The target is a DUF4258 domain-containing protein from Bacillota, with this sequence: MNIVDIRNAITKCPIEYSAHCFKRMLERGITRANVIECINNGEIIEDYPLQVENKSAESFPSCLILGMRVADNTQIHVVVGYNGYKLLIISVYYPDLEHWSEDYKTRRK

The starting binder is a nanobody, numbered sequentially along its chain: QVQLQESGGGLVQAGGSLRLSCTTSGFTSGALPDSWFRQAPGEEREFVGEISLAGGRTRYADSVKGRFTISRDNAKNTFYLQMNSLKTEDTAVYYCARGDGPFGSGSVSEYDPWGQGTQVTVSS

Co-folded model of the target and the binder:
């Protein structure tokens, strides 16, 4: 996946959030605007392409984006799926140092 | 929209083995763990184990450690629970679920979506 394509999709495609994703965003104090900021200022740190061409139109590649909430520079992880005509926000959370390197880009072993 | 479907449940004798499957459709993501839970009658759902695609990590509840193994086949969008040395205490409805963060807590509230469940019955 390419970050420029995802940024363009924000303005050109439907953006979907599940009810569960919204509930967790409310609990964590992360707004839809924060998600958009994160995508616009962030970078792809992990990419999850389909391993084999899937015949289901419902299966999309996804990626993990590290970006920041602009108001306070807090780093946020966003898991995004994109199929060329729809953007799905799959998960949004604050990374922690128990599971991530100090720059939040690499999973600890 | 992500959908999960379990299969492979059934009746098995104590000491026996059974393999459950969970097929996923919709958005797939290696960032999030794929997990198994179970629920015995009159009890709350309890964590069984999970696998993280991106981290190559598995973890298991103490009650099943050494007997159950989780694996996945990304080409089929399917992950499995191999259950060996089954005990009557393992009788439950088994659910697959996806964690909503990179590492599952084992708490039911941290998982969405869920499968519909498959019954496993272990007879003595």
């Amino acid at each position: 996946m390419n970050i420029v394509d995802i940024r363009n999709a924000i303005t050109k495609c439907p953006i979907e959030y599940s009810a569960h994703c919204f509930k967790r965003m409310l609990e964590r104090g992360i707004t839809r605007a924060n998600v958009i900021e994160c995508i616009n200022n962030g970078e792809i740190i992990e990419d999850y392409p389909l391993q084999v061409e899937n015949k289901s139109a419902e299966s999309f590649p996804s990626c993990l984006i590290l970006g920041m909430r602009v108001a306070d520079n807090t780093q946020i992880h966003v898991v995004v799926g994109y199929n060329g005509y729809k953007l799905l926000i799959i998960s949004v959370y604050y990374p922690d140092l128990e599971h991530w390197s100090e720059d939040y880009k690499t999973r600890r072993k | 929209q992500v959908q999960l479907q379990e299969s492979g449940g059934g009746l098995v004798q104590a000491g026996g083995s059974l393999r459950l499957s969970c097929t996923t459709s919709g958005f797939t993501s290696g960032a999030l763990p794929d997990s198994w839970f179970r629920q015995a009658p009159g009890e709350e759902r309890e964590f069984v184990g999970e696998i993280s695609l991106a981290g190559g990590r598995t973890r298991y509840a103490d009650s099943v450690k050494g007997r159950f193994t989780i694996s996945r086949d990304n080409a089929k969008n399917t992950f499995y629970l191999q259950m060996n040395s089954l005990k009557t205490e393992d009788t439950a409805v088994y659910y697959c679920a996806r964690g909503d963060g990179p590492f599952g807590s084992g708490s039911v509230s941290e998982y969405d979506p869920w499968g519909q469940g498959t019954q496993v019955t272990v007879s003595s």

All structures and outcomes here are computational predictions, and no effect on binding has been measured by experiment.

What does T28Y/S29F/P102W do to the starting binder, whose Thr28 and Ser29 in CDR1 hydrogen-bond to target Ser62 while Pro102 in CDR3 rests on target Tyr93 and Trp100?

The calculation disfavors this trial. No reliable pose emerges, so the new contacts are unknown. Three bulky rings may be too much to accommodate, but none can be blamed individually.

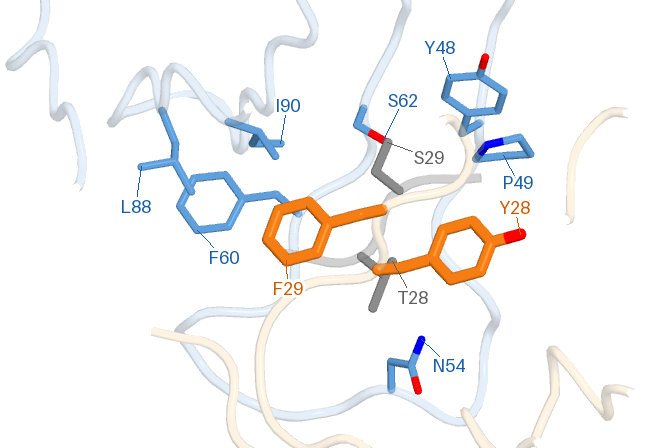
T28Y/S29F near target Phe60, Ser62 and Ile90, with old side chains gray, new ones orange and target residues blue. Only one of the repeated predictions is pictured each time, with dashes for its possible hydrogen bonds; the text goes by what most predictions agree on, which may be fewer bonds.

Binder Ala54 in CDR2 touches target Arg107. How does A54F fare?

It is disfavored, and the starting design remains the incumbent. Phe54 lies against target Tyr48 instead, a contact that apparently does not repay the cost of fitting a large ring here.

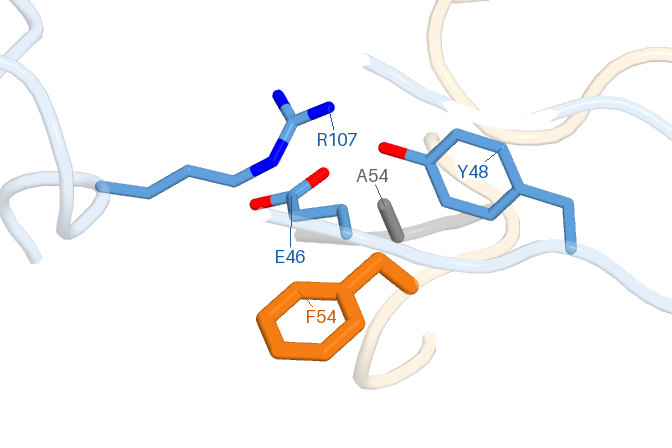
A54F beside target Glu46, Tyr48 and Arg107.

What follows from G30E/Y111F/D112T, given that binder Gly30 grazes target Tyr48 and Arg107, while binder Tyr111 brushes target His20 and binder Asp112 sits against it?

The combination is disfavored, and the binder cannot be placed with confidence. Removing one negative charge and adding another elsewhere may matter, but there are no dependable contacts to show it.

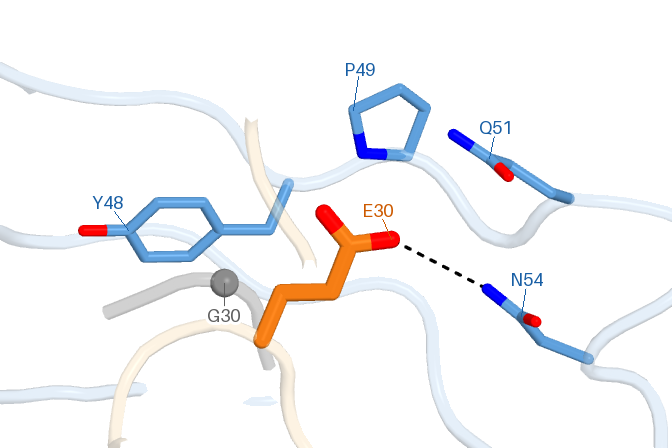
G30E near target Tyr48, Pro49, Gln51 and Asn54.

Binder Phe27 in CDR1 lies on target Phe60 and Ile90. What is the effect of F27W?

The calculation strongly favors it, making this the new incumbent. Trp27 keeps both partners and also reaches target Ser18, Glu58 and Leu88. The pose shifts: binder Thr28 trades its bond to target Ser62 for hydrogen bonds with target Glu58 and Ser59, and binder Leu32 meets target Ile90. The gain probably reflects both fuller coverage of a largely hydrophobic patch and the reseated loop.

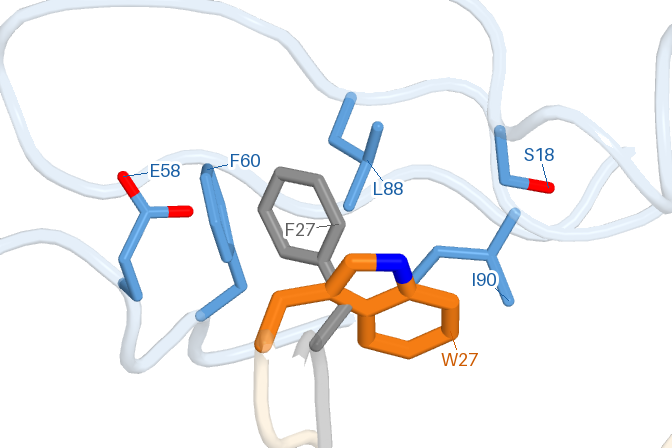
F27W among target Ser18, Glu58, Phe60, Leu88 and Ile90, with the old binder laid onto the new pose.

Binder Gly30 now skims target Tyr48 and Ser62. In CDR3, Pro102 contacts target Tyr93 and makes a backbone hydrogen bond to target Arg107, while Phe103 covers target Tyr93, His99 and Trp100. How does G30F/P102T/F103Y compare?

It is strongly disfavored. Phe30 meets target Tyr48, but Thr102 holds no lasting contact and Tyr103 retains only target His99. A loosened CDR3 is a plausible cause, though this trial cannot separate the replacements.

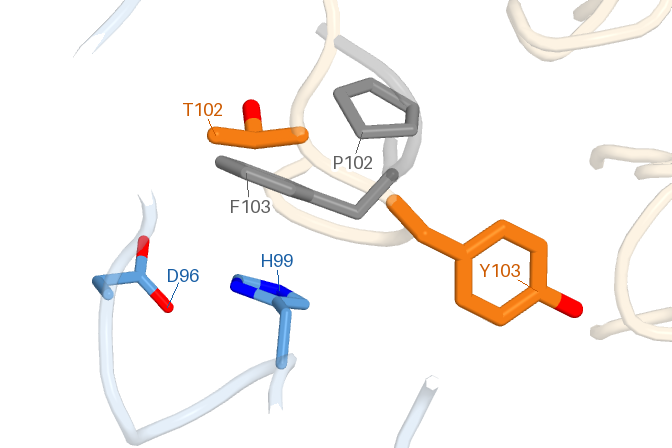
P102T/F103Y near target Asp96 and His99, with the old binder laid onto the new pose.

What about P102T alone, replacing the proline that engages target Tyr93 and Arg107?

This too is strongly disfavored by the calculation. Thr102 touches target His99 instead, binder Phe103 leaves target Trp100, and binder Thr28 loses a backbone bond with target Phe60. Proline restricts the backbone, so it may hold CDR3 in a shape suited to this aromatic surface.

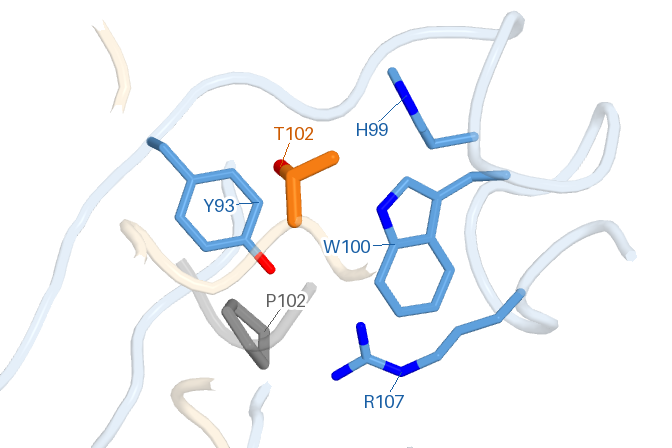
P102T with target Tyr93, His99, Trp100 and Arg107, the old binder superimposed on the new pose.

Binder Thr28 pairs its backbone with those of target Glu58 and Phe60 and hydrogen-bonds to target Ser59. Where does T28I stand against the incumbent?

The calculation disfavors it by a wide margin. Ile28 makes none of those bonds and only grazes target Phe60 and Ser62, and binder Asp112 loses a hydrogen bond to target His20. A larger side chain with no hydroxyl seems ill suited to this close, polar approach.

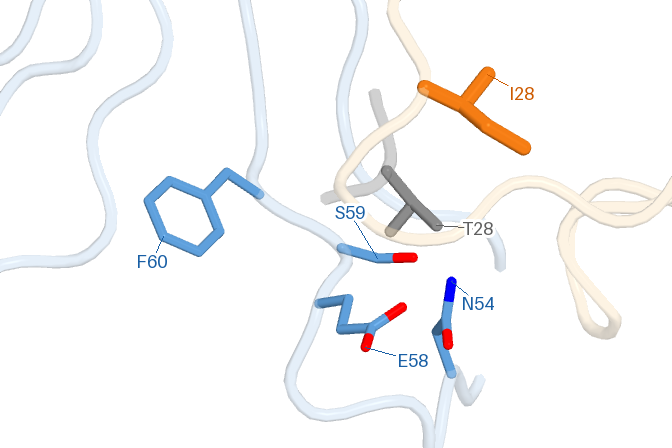
T28I beside target Asn54, Glu58, Ser59 and Phe60.

What happens when F103Y adds a hydroxyl to the binder ring lying on target Tyr93, His99 and Trp100?

The calculation is essentially indifferent, so the incumbent keeps Phe103. Tyr103 has the same three partners, suggesting that the hydroxyl adds little.

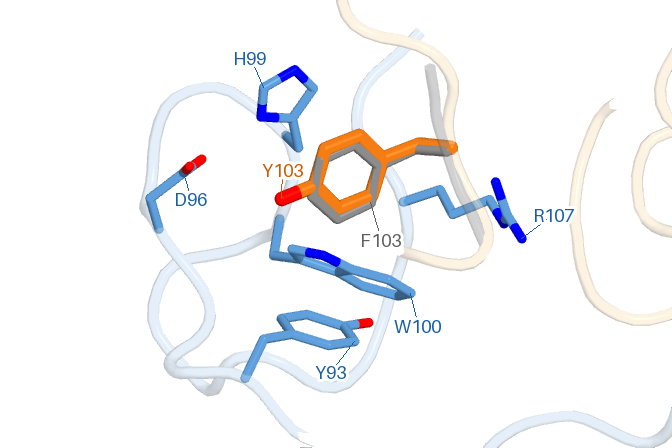
F103Y with target Tyr93, His99 and Trp100.

Binder Gly30 makes only glancing contact with target Tyr48 and Ser62. How does G30L turn out?

It is heavily disfavored. Leu30 settles against target Tyr48, while binder Thr28 loses its hydrogen bonds to target Glu58, Ser59 and Phe60. Leucine appears to rearrange CDR1 without adequate compensation, although the lost bonds alone need not explain the size of the penalty.

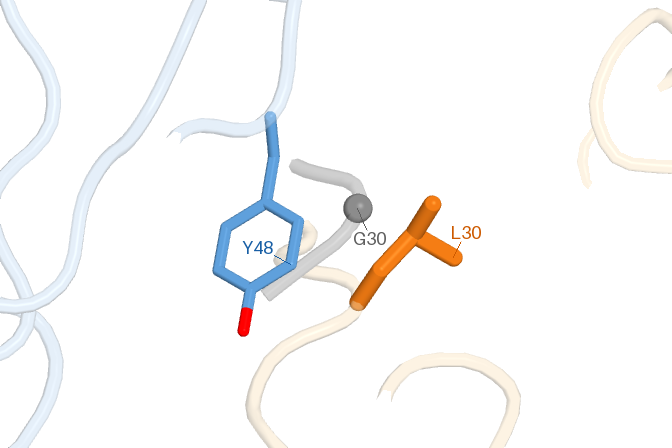
G30L next to target Tyr48.

In CDR3, binder Gly101 scarcely reaches target Ser91 and Tyr93. What does G101V do?

This replacement is favored by the calculation and joins Trp27 in the incumbent. Val101 presses against target Tyr93. Its compact, branched side chain probably fills spare room beside the ring and may also steady the loop.

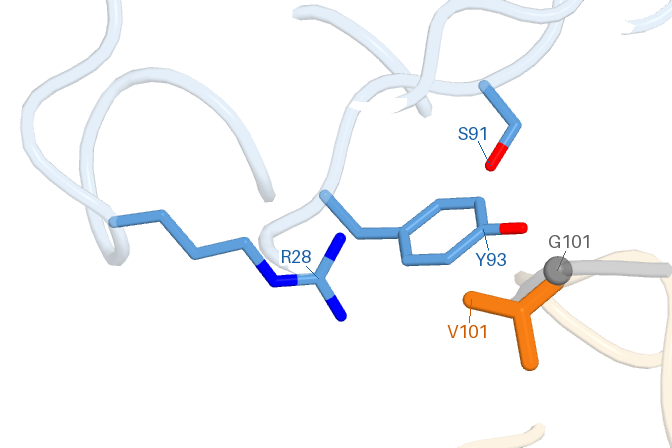
G101V near target Arg28, Ser91 and Tyr93.

How is L53P received, at a CDR2 position where leucine lightly brushes target Gln51?

It comes out about level and is not kept. Pro53 contacts target Tyr48 in a shifted pose. Binder Thr28 exchanges bonds with target Glu58 and Ser59 for bonds with target Tyr48 and Ser62, and binder Ser29 loses its bond to that serine. Gains and losses seem to cancel.

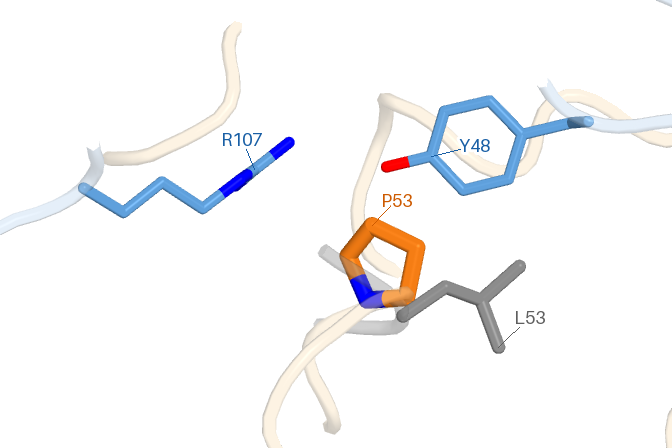
L53P with target Tyr48 and Arg107, the old binder superimposed on the new pose.

Binder Thr28 bonds to target Glu58, Ser59 and Phe60, binder Pro102 engages target Val79, Tyr93 and Arg107, and binder Pro113 leans on target His20. What comes of T28V/P102A/P113A?

The calculation strongly disfavors the set. Neither Val28 nor Ala113 stays in contact with the target, and Ala102 keeps only target Tyr93, to which it adds a backbone hydrogen bond. The result agrees with the single replacements at positions 28 and 102, but each one's share is unknown.

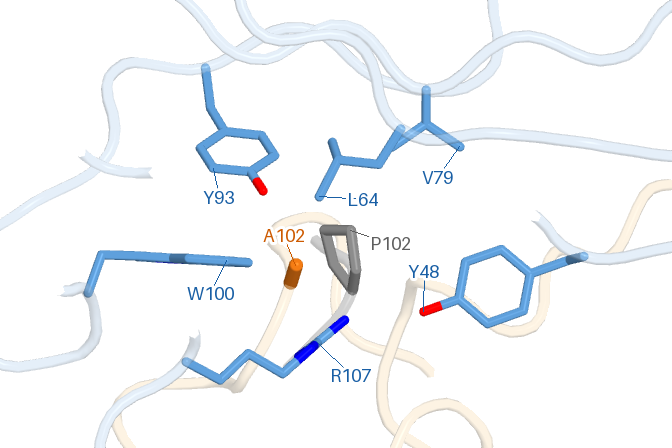
P102A among target Val79, Tyr93, Trp100 and Arg107.

What if P102D puts an acid in place of the proline that lies on target Val79 and Tyr93 and makes a backbone bond to target Arg107?

The replacement is sharply disfavored. Asp102 forms a salt bridge with target Arg107, but the proline's nonpolar contacts disappear and binder Phe103 leaves target Tyr93. A charge pair apparently cannot substitute for proline's shape and packing.

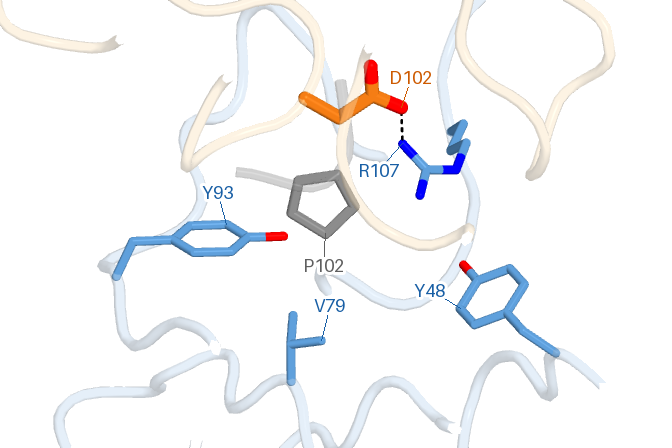
P102D with target Tyr48, Val79, Tyr93 and Arg107.

How does G30M fare, with binder Gly30 still just within reach of target Tyr48 and Ser62?

It is neither favored nor disfavored, and glycine stays. Met30 meets target Tyr48, the pose shifts, and binder Pro102 gains target Trp100. Binder Thr28 loses the same bonds as with leucine, so that loss cannot explain the different outcomes. Flexible, unbranched methionine may simply be easier to accommodate.

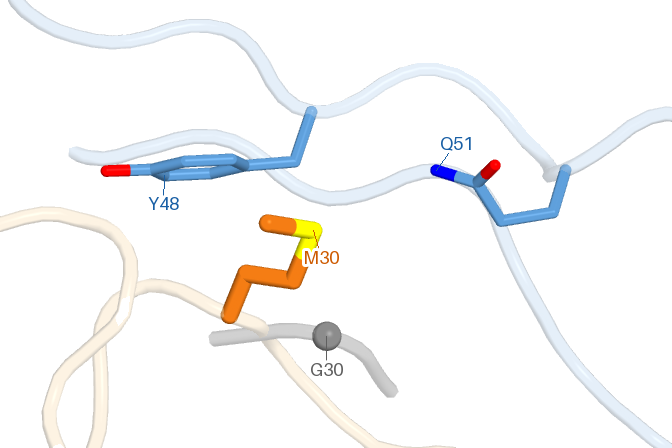
G30M beside target Tyr48 and Gln51.

Binder Ser29 hydrogen-bonds to target Ser62. What is the result of S29T?

The calculation finds little difference, leaving the incumbent unchanged. Thr29 preserves the bond and adds contact with target Ile90. The shared hydroxyl is probably what matters here.

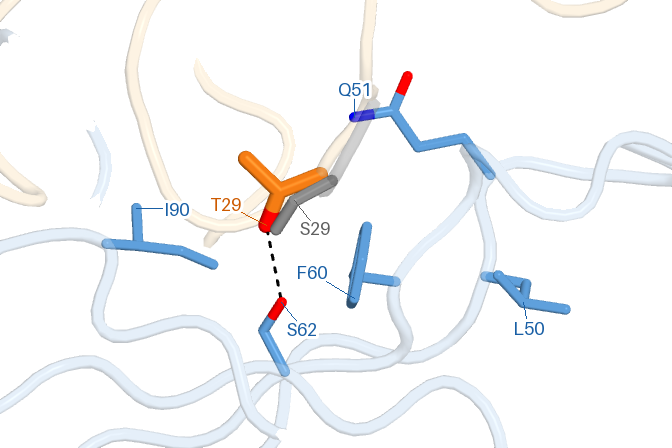
S29T near target Phe60, Ser62 and Ile90.

Binder Ala31 sits against target Tyr48. What does A31L bring?

It is strongly disfavored by the calculation. Leu31 touches target Tyr48, Ser62, Cys63 and Val79, yet binder Thr28 loses hydrogen bonds to target Ser59 and Phe60. The extra bulk may wedge CDR1 out of position, a reminder that more contacts at one residue need not improve the whole interface.

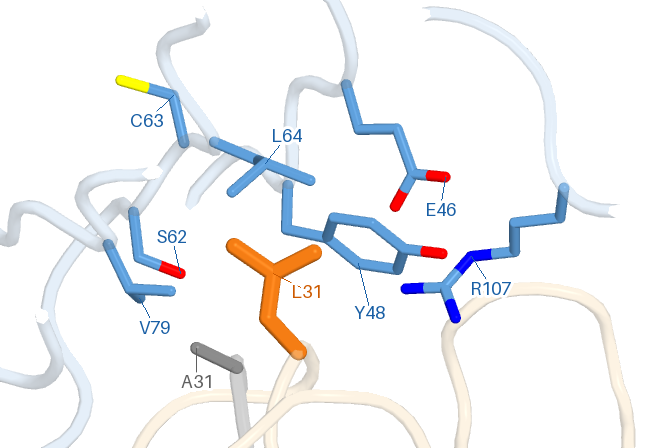
A31L among target Tyr48, Ser62, Cys63 and Val79.

Binder Trp27 covers target Ser18, Phe60, Leu88 and Ile90, binder Gly30 skims target Tyr48 and Ser62, and binder Phe103 rests on target Tyr93, His99 and Trp100. How does W27F/G30F/F103V compare?

The calculation favors it, and all three replacements enter the incumbent. Phe27 keeps the tryptophan's partners, Phe30 reaches target Leu50, and Val103 contacts target His99, Trp100 and Arg107. Binder Thr28 retains its backbone pairing, though its hydrogen bond to target Ser59 gives way to packing. Binder Leu53 and Ala54 gain target Tyr48 and Gln51, respectively. The smaller ring at position 27 may help CDR1 accommodate Phe30, but no single replacement can be credited.

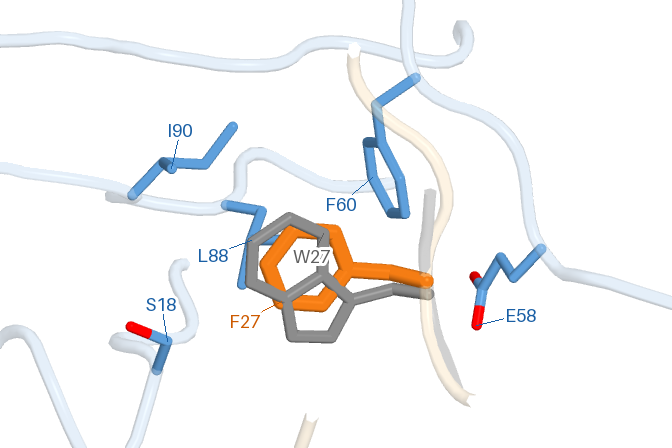
W27F with target Ser18, Glu58, Phe60, Leu88 and Ile90.

That design is the best overall and is strongly favored over the start, with a confidently predicted interface. Position 27 has returned to phenylalanine, so the net change is G30F/G101V/F103V: QVQLQESGGGLVQAGGSLRLSCTTSGFTSFALPDSWFRQAPGEEREFVGEISLAGGRTRYADSVKGRFTISRDNAKNTFYLQMNSLKTEDTAVYYCARGDVPVGSGSVSEYDPWGQGTQVTVSS

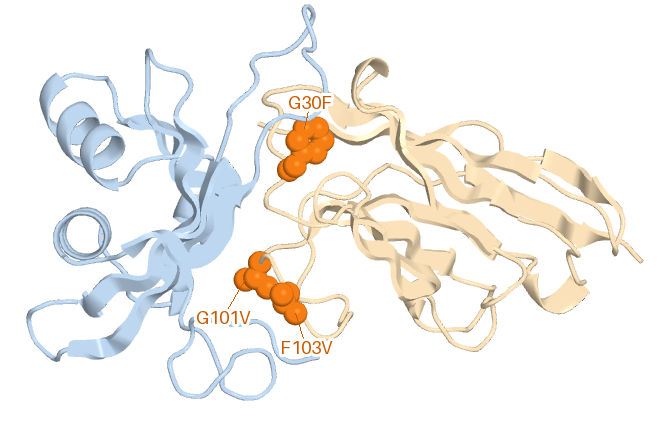
The whole final complex, with the target pale blue, the binder pale orange and side chains that differ from the start as orange spheres.

In CDR1, the predictions favor an aromatic residue at binder position 27 over target Phe60, Leu88 and Ile90, threonine at 28 for backbone pairing with target Glu58 and Phe60, and serine or threonine at 29 to bond with target Ser62. Alanine is preferred to leucine at binder position 31. Position 30 depends on context: phenylalanine against target Leu50 is favored in company with binder Phe27 and Val103, whereas methionine alone is neutral and leucine alone is costly.

In CDR3, they favor valine at 101 against target Tyr93, proline at 102 against target Val79 and Tyr93, and a nonpolar or aromatic residue at 103 beside target His99 and Trp100. The best model also pairs binder Asp100 with target Arg24 and Arg28, and binder Asp112 with target Lys23, both acids bonding to target His20, though neither is tested alone.

The predictions argue against replacing binder Pro102, making Thr28 purely hydrophobic, or putting a large ring at binder position 54. A new contact or salt bridge is expected to help binding only when it outweighs what the surrounding loops give up.